The target is a bacterial glutathione S-transferase.

Target sequence: MTAPFILHIVPRSAWETAQSAGSYRGDTLDTEGFIHCSTVAQVLGPANIRFHGQQDLLLLRIDAGKVRSEIIYEDCYDSGDVFPHIYGLLNLDAVTEVIDFPPNQDGSFSLPSSLRG

Starting nanobody, numbered sequentially along the chain: EVQLVESGGGLVQPGGSLRLSCAASGYKSSRQAMYWVRQAPGKGLEWVATISSNGGNTYYVDSVKGRFTISRDNAKKSLYLQMNSLRAEDTAVYYCARAKVYLGSTPPTDEESLYRGQGTLVTVSS

In silico complex, binder last:
Amino acid sequence: MTAPFILHIVPRSAWETAQSAGSYRGDTLDTEGFIHCSTVAQVLGPANIRFHGQQDLLLLRIDAGKVRSEIIYEDCYDSGDVFPHIYGLLNLDAVTEVIDFPPNQDGSFSLPSSLRG
Amino acid sequence: EVQLVESGGGLVQPGGSLRLSCAASGYKSSRQAMYWVRQAPGKGLEWVATISSNGGNTYYVDSVKGRFTISRDNAKKSLYLQMNSLRAEDTAVYYCARAKVYLGSTPPTDEESLYRGQGTLVTVSS
């Protein structure tokens, strides 16, 4: 069994705020009660819809085994897939890599080379 | 499929009040925030208000703070907007909205991000 990781798309400014605060909240913890994450196979869906054309984004690579809050896979958006949700603050020591995630020229996204294969 | 039906719009004088309702269906989970957005004649969509999934947090565009109140009833899958002290600039078609993917407290208002209904017209005029 491979060691699982999950991904989170975040604006650079929100990540900088999290580093100063010592933990990451995200923008849905207060509105929905959890931080939205994706597997590698899932991440381009939300990227292309929610973040189309946005500059200065990062992907957080998160070691699921180091996350202190509970992770639940569920489908809250009737997408037909279950997505990993972090039910609480994200401890920063669970983030193993911070990857630049710029859009393509047309505003869509592609996986960074470090996450391919 | 997600269906949203707005009602309660109409003609009202400046300073008046209206209460908009939204009946929502076609989804399994009430675990999402919900939104009101509006479109004034000849303008794009403008975000108006957000309510958290459990109803505990509310957010408003500055132009309506103190005048509008968003609420929800998750048992009835209903969303409401109480609009007080209405002004001519509040004239718009009002839509309740639900995200296609997660959006947070201040959503983008493009059509690719939101499910919305056909809307209900609010006209504020003497």
């Amino acid at each position: 069994m491979t060691a699982p990781f999950i991904l989170h798309i975040v604006p650079r400014s929100a990540w900088e705020t999290a580093q100063s605060a010592g933990s990451y909240r995200g923008d849905t913890l207060d509105t929905e009660g959890f931080i939205h994450c994706s597997t590698v196979a899932q991440v381009l869906g939300p990227a292309n819809i929610r973040f189309h054309g946005q500059q200065d984004l990062l992907l957080l690579r998160i070691d699921a085994g180091k996350v202190r809050s509970e992770i639940i896979y569920e489908d809250c958006y009737d997408s037909g897939d279950v997505f990993p949700h972090i039910y609480g603050l994200l401890n920063l020591d669970a983030v193993t890599e911070v990857i630049d995630f710029p859009p393509n020229q047309d505003g869509s996204f592609s996986l960074p080379s470090s996450l391919r294969g | 499929e997600v269906q949203l039906v707005e009602s309660g719009g109409g003609l009202v004088q400046p300073g008046g009040s209206l209460r908009l309702s939204c009946a929502a269906s076609g989804y399994k989970s009430s675990r999402q925030a919900m939104y009101w957005v509006r479109q004034a004649p000849g303008k794009g969509l403008e975000w108006v208000a957000t309510i958290s999934s459990n109803g505990g947090n509310t957010y408003y565009v500055d132009s309506v703070k103190g005048r509008f109140t968003i609420s929800r009833d998750n048992a009835k899958k209903s969303l409401y907007l109480q609009m007080n002290s209405l002004r001519a600039e509040d004239t718009a078609v009002y839509y309740c909205a639900r995200a296609k993917v997660y959006l947070g407290s201040t959503p983008p208002t493009d059509e690719e991000s939101l499910y919305r209904g056909q809307g209900t017209l609010v006209t504020v005029s003497s």

Every structure and binding outcome here comes from a computed prediction, not a measurement.

## Variant 1

If Arg31Ile and Glu112Val go into the starting binder, is the complex more or less stable?

Prediction: Much less stable, so the starting design remains the current lead.

Arg31, in CDR1, forms a salt bridge with target Glu74, hydrogen-bonds to Tyr87 and rests against Cys76 and Tyr87. Binder Glu112, in CDR3, only grazes target Ile49. The variant cannot be placed reliably on the target. Losing arginine's charge and hydrogen bonding is a likely cause, though neither substitution is tested alone.

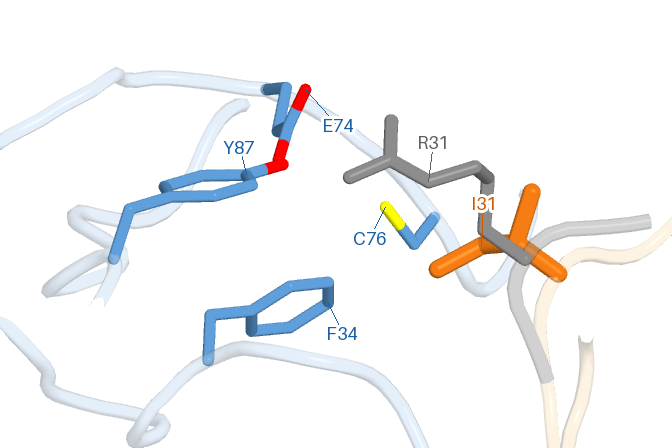
Arg31Ile is laid onto the earlier pose near target Glu74, Cys76 and Tyr87, with the old side chain gray, the new one orange and target residues blue. Dashes in these pictures mark polar contacts in a single prediction; only those that persist from model to model count as bonds in the text.

## Variant 2

What does Ser53Ala do to binding?

Prediction: It weakens binding, and the lead is unchanged.

Ser53, in CDR2, hydrogen-bonds to the backbone of target Thr31 through both its own backbone and its hydroxyl. Alanine lacks that hydroxyl, which probably loosens the hold on this target loop, although the variant's position is too uncertain to show it.

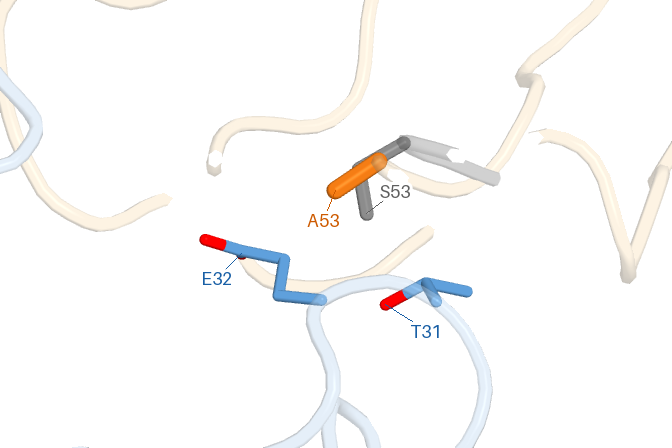
Ser53Ala is shown beside target Thr31 and Glu32.

## Variant 3

Do Asn57Met and Tyr102Gln push affinity up or down?

Prediction: Down, and neither is kept.

Asn57, in CDR2, hydrogen-bonds to the backbone of target Asp30. Binder Tyr102, in CDR3, nestles among target Thr28, His36, Pro46, Phe51 and Tyr77, while its backbone bonds to Arg50. No dependable arrangement emerges for the variant. Methionine cannot donate asparagine's hydrogen bond, and glutamine lacks a broad aromatic face, so either could be responsible.

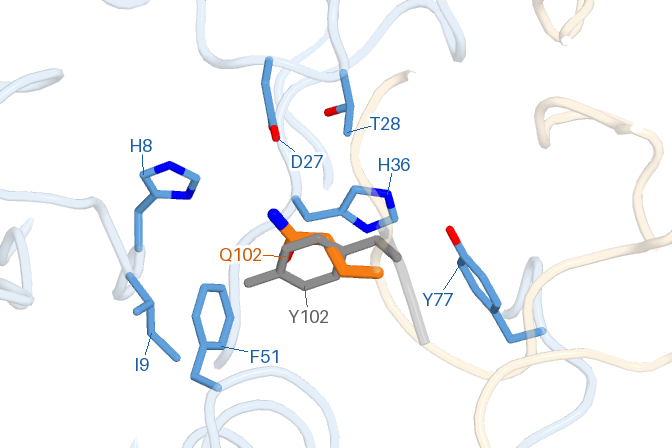
Tyr102Gln is shown among target residues including Thr28, His36, Phe51 and Tyr77.

## Variant 4

With Ala33Ser in the binder, is the complex more or less stable?

Prediction: Less stable, so alanine stays.

Ala33, in CDR1, lightly brushes target Thr31 and Glu32, and the serine variant has no clear placement. An added hydroxyl may be awkward to accommodate here, but such faint contacts do not explain the loss.

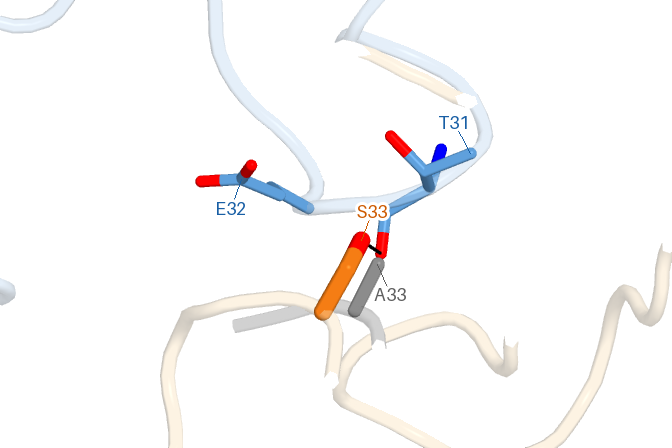
Ala33Ser is shown next to target Thr31 and Glu32.

## Variant 5

How does Ala99Pro affect binding?

Prediction: It strengthens binding, and this variant becomes the current lead.

Ala99, in CDR3, scarcely reaches target Tyr77, whereas proline sits against it. Proline's ring is a good partner for an aromatic side chain and may also stiffen the loop. These benefits apparently outweigh the loss of packing between binder Tyr102 and target Phe51.

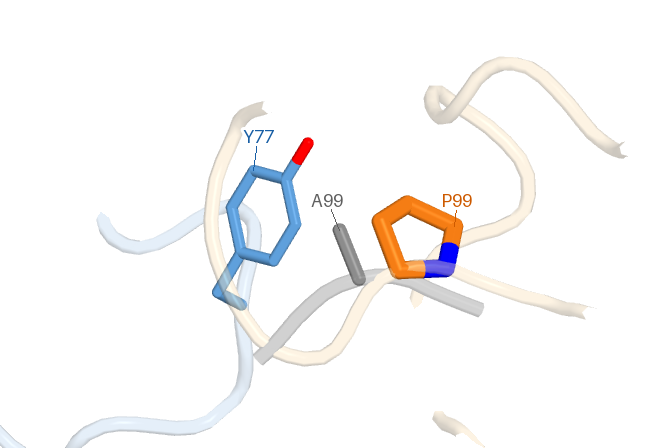
Ala99Pro is shown with target Tyr77.

## Variant 6

Does Ser53Asn move affinity up or down?

Prediction: Up, and Asn53 joins Pro99 in the current lead.

The backbone hydrogen bond to target Thr31 persists. Where the serine side chain bonds to the Thr31 backbone, the longer asparagine bonds to the backbone of target Glu32 and also lies against that residue. The gain plausibly comes from adding packing while keeping a polar link to the loop.

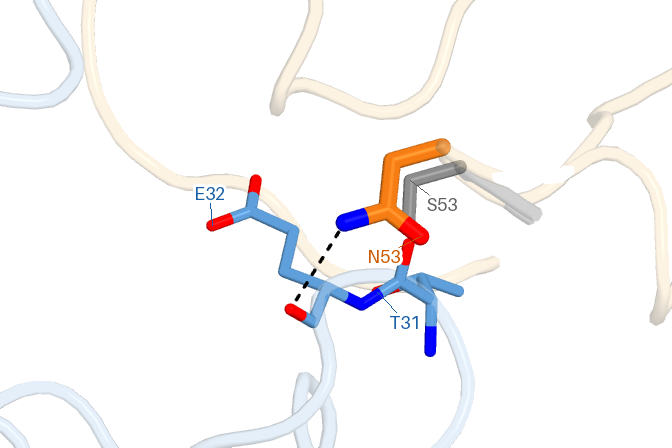
Ser53Asn is shown beside target Thr31 and Glu32.

## Variant 7

If Lys100Gly goes into the current lead, is the complex more or less stable?

Prediction: Much less stable, and lysine is retained.

Lys100, in CDR3, makes only glancing contact with target Tyr77, too little to account for so large a drop. The variant finds no well-defined position. Glycine may make the loop too flexible between binder Pro99 and the contacting residues that follow.

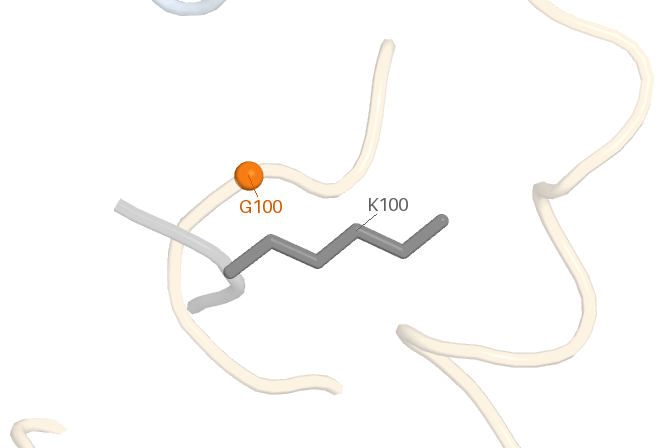
Lys100Gly is laid onto the earlier pose, with no target residue near enough to draw.

## Variant 8

What do Ser29Lys and Gly104Val together do to binding?

Prediction: They weaken it greatly, and both are dropped.

Ser29, in CDR1, just reaches target Cys76. Binder Gly104, in CDR3, skims target Asp27, Thr28, Thr31 and Arg50. The new contacts cannot be read with confidence. Branched valine could crowd these neighbors or disfavor a backbone shape that glycine allows, but the lysine may contribute too.

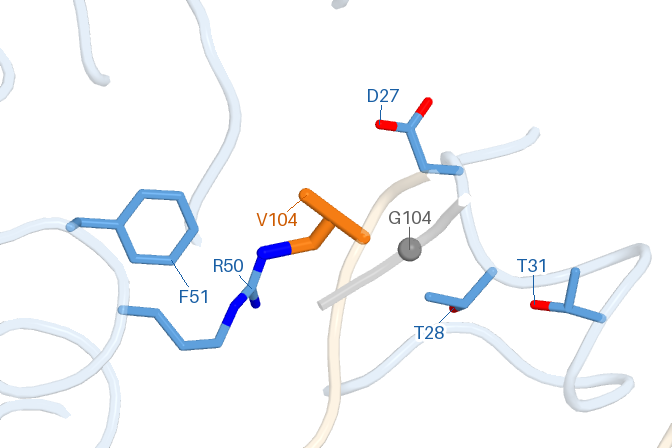
Gly104Val is shown near target Asp27, Thr28, Thr31, Arg50 and Phe51.

## Variant 9

Do Ser29Leu and Asn53Gly raise or lower affinity?

Prediction: They lower it sharply, leaving the lead as it is.

Binder Ser29 has only its marginal contact with target Cys76, while the side chain of binder Asn53 both bonds to and packs against target Glu32. The variant has no trustworthy binding geometry. Removing that side chain is a reasonable explanation, though a penalty from leucine cannot be excluded.

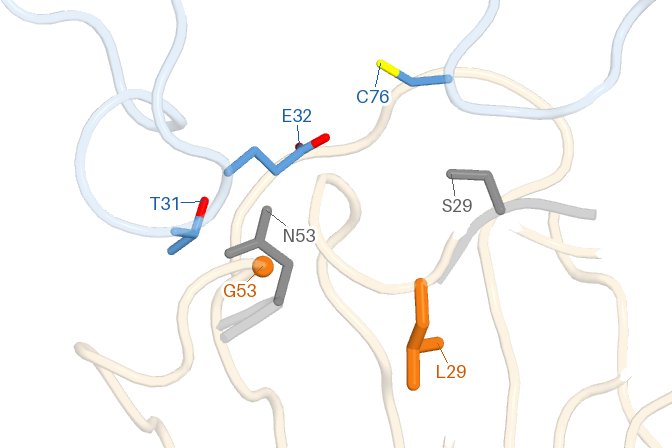
Asn53Gly and Ser29Leu are shown with target Thr31, Glu32 and Cys76.

## Variant 10

With Gln32Leu and Asp110Asn in the binder, is the complex more or less stable?

Prediction: Much more stable. Both join Asn53 and Pro99 in the current lead.

Gln32, in CDR1, hydrogen-bonds to the backbone of target Cys76 and leans on Tyr77. Leucine gives up the bond but fits against target Glu32, Cys76 and Tyr77. In CDR3, Asp110 has no lasting target contact, and its asparagine replacement only brushes target Ile49.

Elsewhere, the backbone of binder Ala33 gains a hydrogen bond to target Glu32, binder Arg98 bonds to the backbone of target Tyr77, and binder Tyr102 regains its contact with target Phe51. Leucine's nonpolar bulk may seat the loops better, but removing aspartate's charge could also help, and the effects cannot be separated.

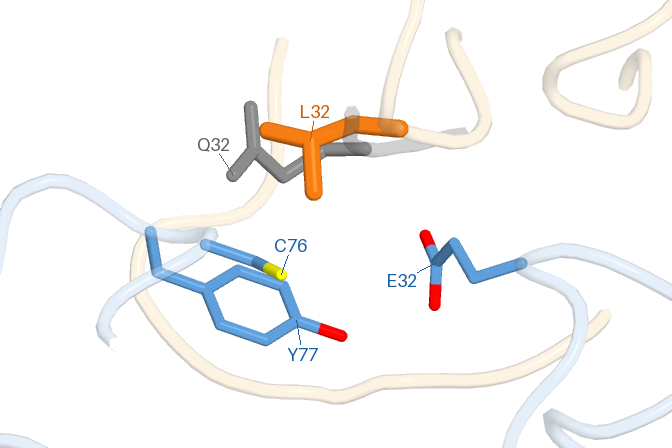
Gln32Leu is shown with target Glu32, Cys76 and Tyr77.

## Variant 11

What does Gly104Leu do to binding?

Prediction: It weakens binding severely, so glycine stays.

Binder Gly104 lies just within reach of target Asp27, Thr28, Thr31 and Arg50, and leucine leaves the complex without a reliable arrangement. This substitution stands alone and agrees with the earlier pair containing valine. The position seems to need glycine's small size, its backbone freedom, or both.

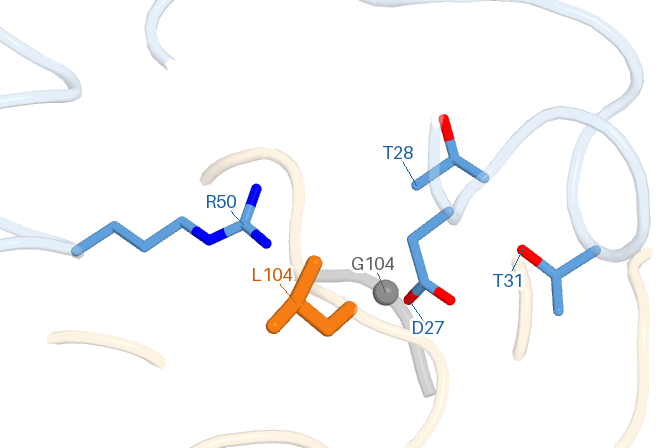
Gly104Leu is shown near target Asp27, Thr28, Thr31 and Arg50.

## Variant 12

Do Arg31Gly and Val101Thr push affinity up or down?

Prediction: Far down, and neither is carried forward.

Glycine at binder position 31 loses the salt bridge to target Glu74 and the hydrogen bond to Tyr87, with no stable contact in their place. In CDR3, Thr101 rests on target Ile49 as valine does. Packing also disappears between binder Leu32 and target Glu32, and between binder Tyr102 and target Arg50. The contacts suggest that losing arginine is costly, although threonine's polarity beside a nonpolar residue may matter as well.

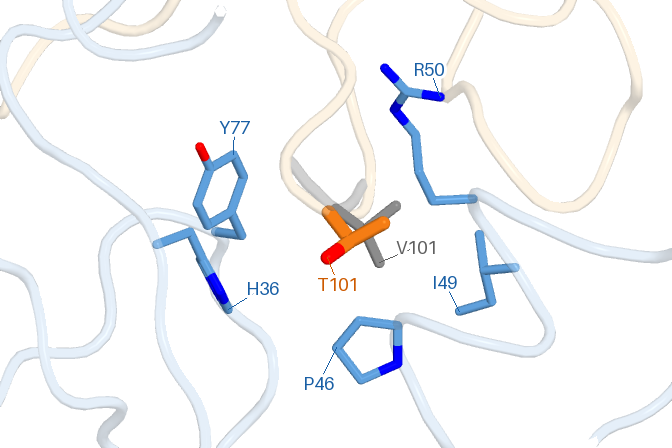
Val101Thr is shown with target His36, Pro46, Ile49, Arg50 and Tyr77.

## Variant 13

If Asn54Asp goes into the binder, is the complex more or less stable?

Prediction: About equally stable, and the current lead keeps Asn54.

Neither residue at this CDR2 position makes a persistent target contact. That probably explains why a negative charge is tolerated right beside binder Asn53.

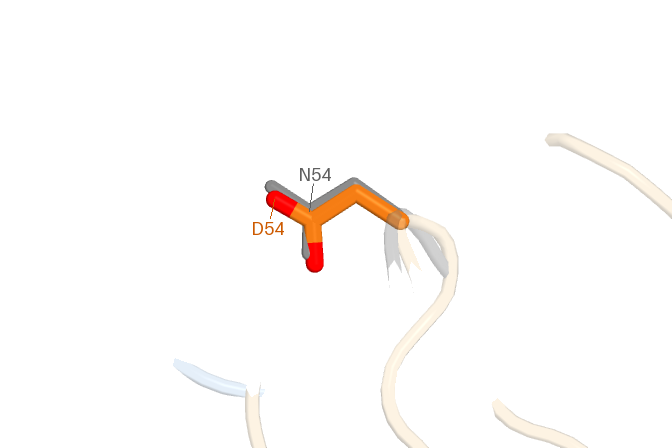
Asn54Asp is shown with no target residue close enough to draw.

## Variant 14

How does Leu103Asn affect binding?

Prediction: It weakens binding greatly, so leucine is retained.

Leu103, in CDR3, lies against target Arg50 and hydrogen-bonds to it through the binder backbone. Asparagine loses both interactions and merely grazes target Asp27, Thr28 and Arg50. Leucine's nonpolar surface likely suits the long arginine side chain and holds the backbone where the bond can form.

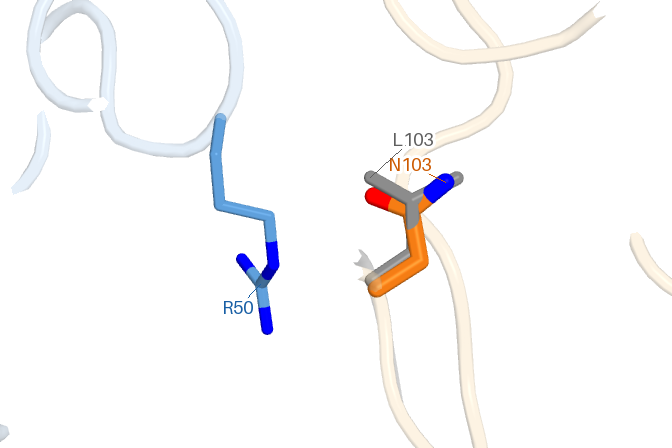
Leu103Asn is shown beside target Arg50.

## Variant 15

Does Asn53Ser move the current lead's affinity up or down?

Prediction: Far down, and asparagine stays.

Binder Asn53 engages target Thr31 and Glu32. With serine, the binder shifts, and this residue instead bonds to and rests against target Glu74. Binder Leu32 loses its packing with target Glu32, as does binder Tyr102 with target Phe51. Consistent with Variant 6, asparagine's reach appears to help keep CDR2 aligned with its target loop.

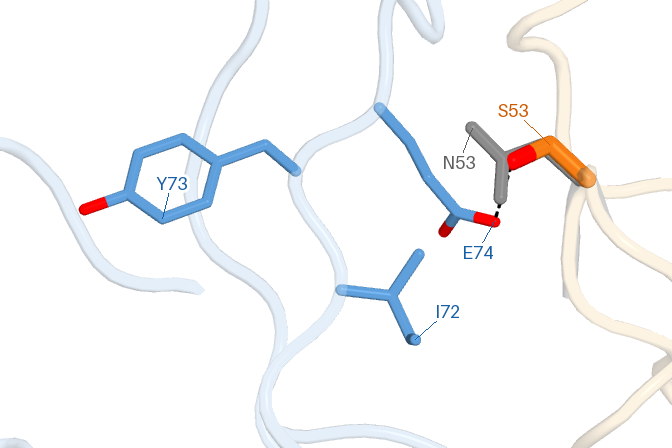
Asn53Ser is shown near target Ile72, Tyr73 and Glu74, with the earlier binder laid onto the variant's pose.

## What the predictions favor

The best design is Variant 10, which carries Gln32Leu, Ser53Asn, Ala99Pro and Asp110Asn and is predicted to bind far better than the starting nanobody.

Final sequence: EVQLVESGGGLVQPGGSLRLSCAASGYKSSRLAMYWVRQAPGKGLEWVATISNNGGNTYYVDSVKGRFTISRDNAKKSLYLQMNSLRAEDTAVYYCARPKVYLGSTPPTNEESLYRGQGTLVTVSS

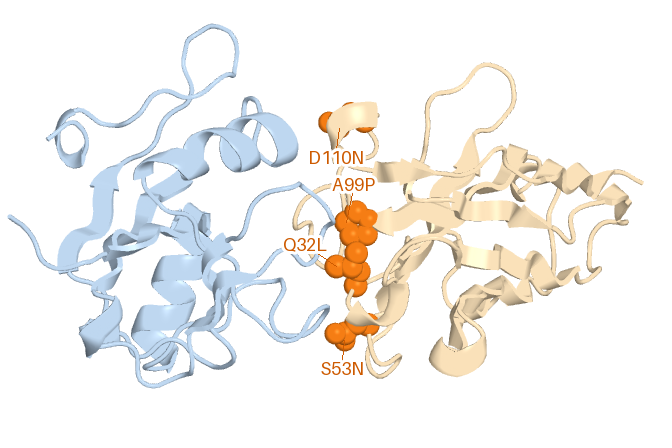
The whole final complex is shown with the target pale blue, the binder pale orange and the side chains that differ from the start as orange spheres.

In CDR1, the predictions favor a positively charged Arg31 facing target Glu74 and Tyr87, and a small Ala33. Nonpolar Leu32 fits against target Glu32, Cys76 and Tyr77, though its predicted benefit is seen only together with binder Asn110.

In CDR2, they favor the Asn53 amide reaching the backbone of target Glu32. Binder Asn57 bonds to the same loop at target Asp30, while binder Ser52 and Tyr59 rest on target Thr31. Binder position 54 accepts asparagine or aspartate.

In CDR3, they favor a largely nonpolar stretch: Pro99 against target Tyr77, Val101 against target Ile49, aromatic Tyr102 in the pocket that includes target His36, Pro46 and Phe51, and Leu103 along target Arg50.

The predictions argue against a shorter side chain at binder position 53, serine at 33, glycine at 100, polar asparagine at 103 and bulk at 104. Replacing binder Arg31 or Tyr102 also looks unfavorable, though that evidence comes only from paired substitutions.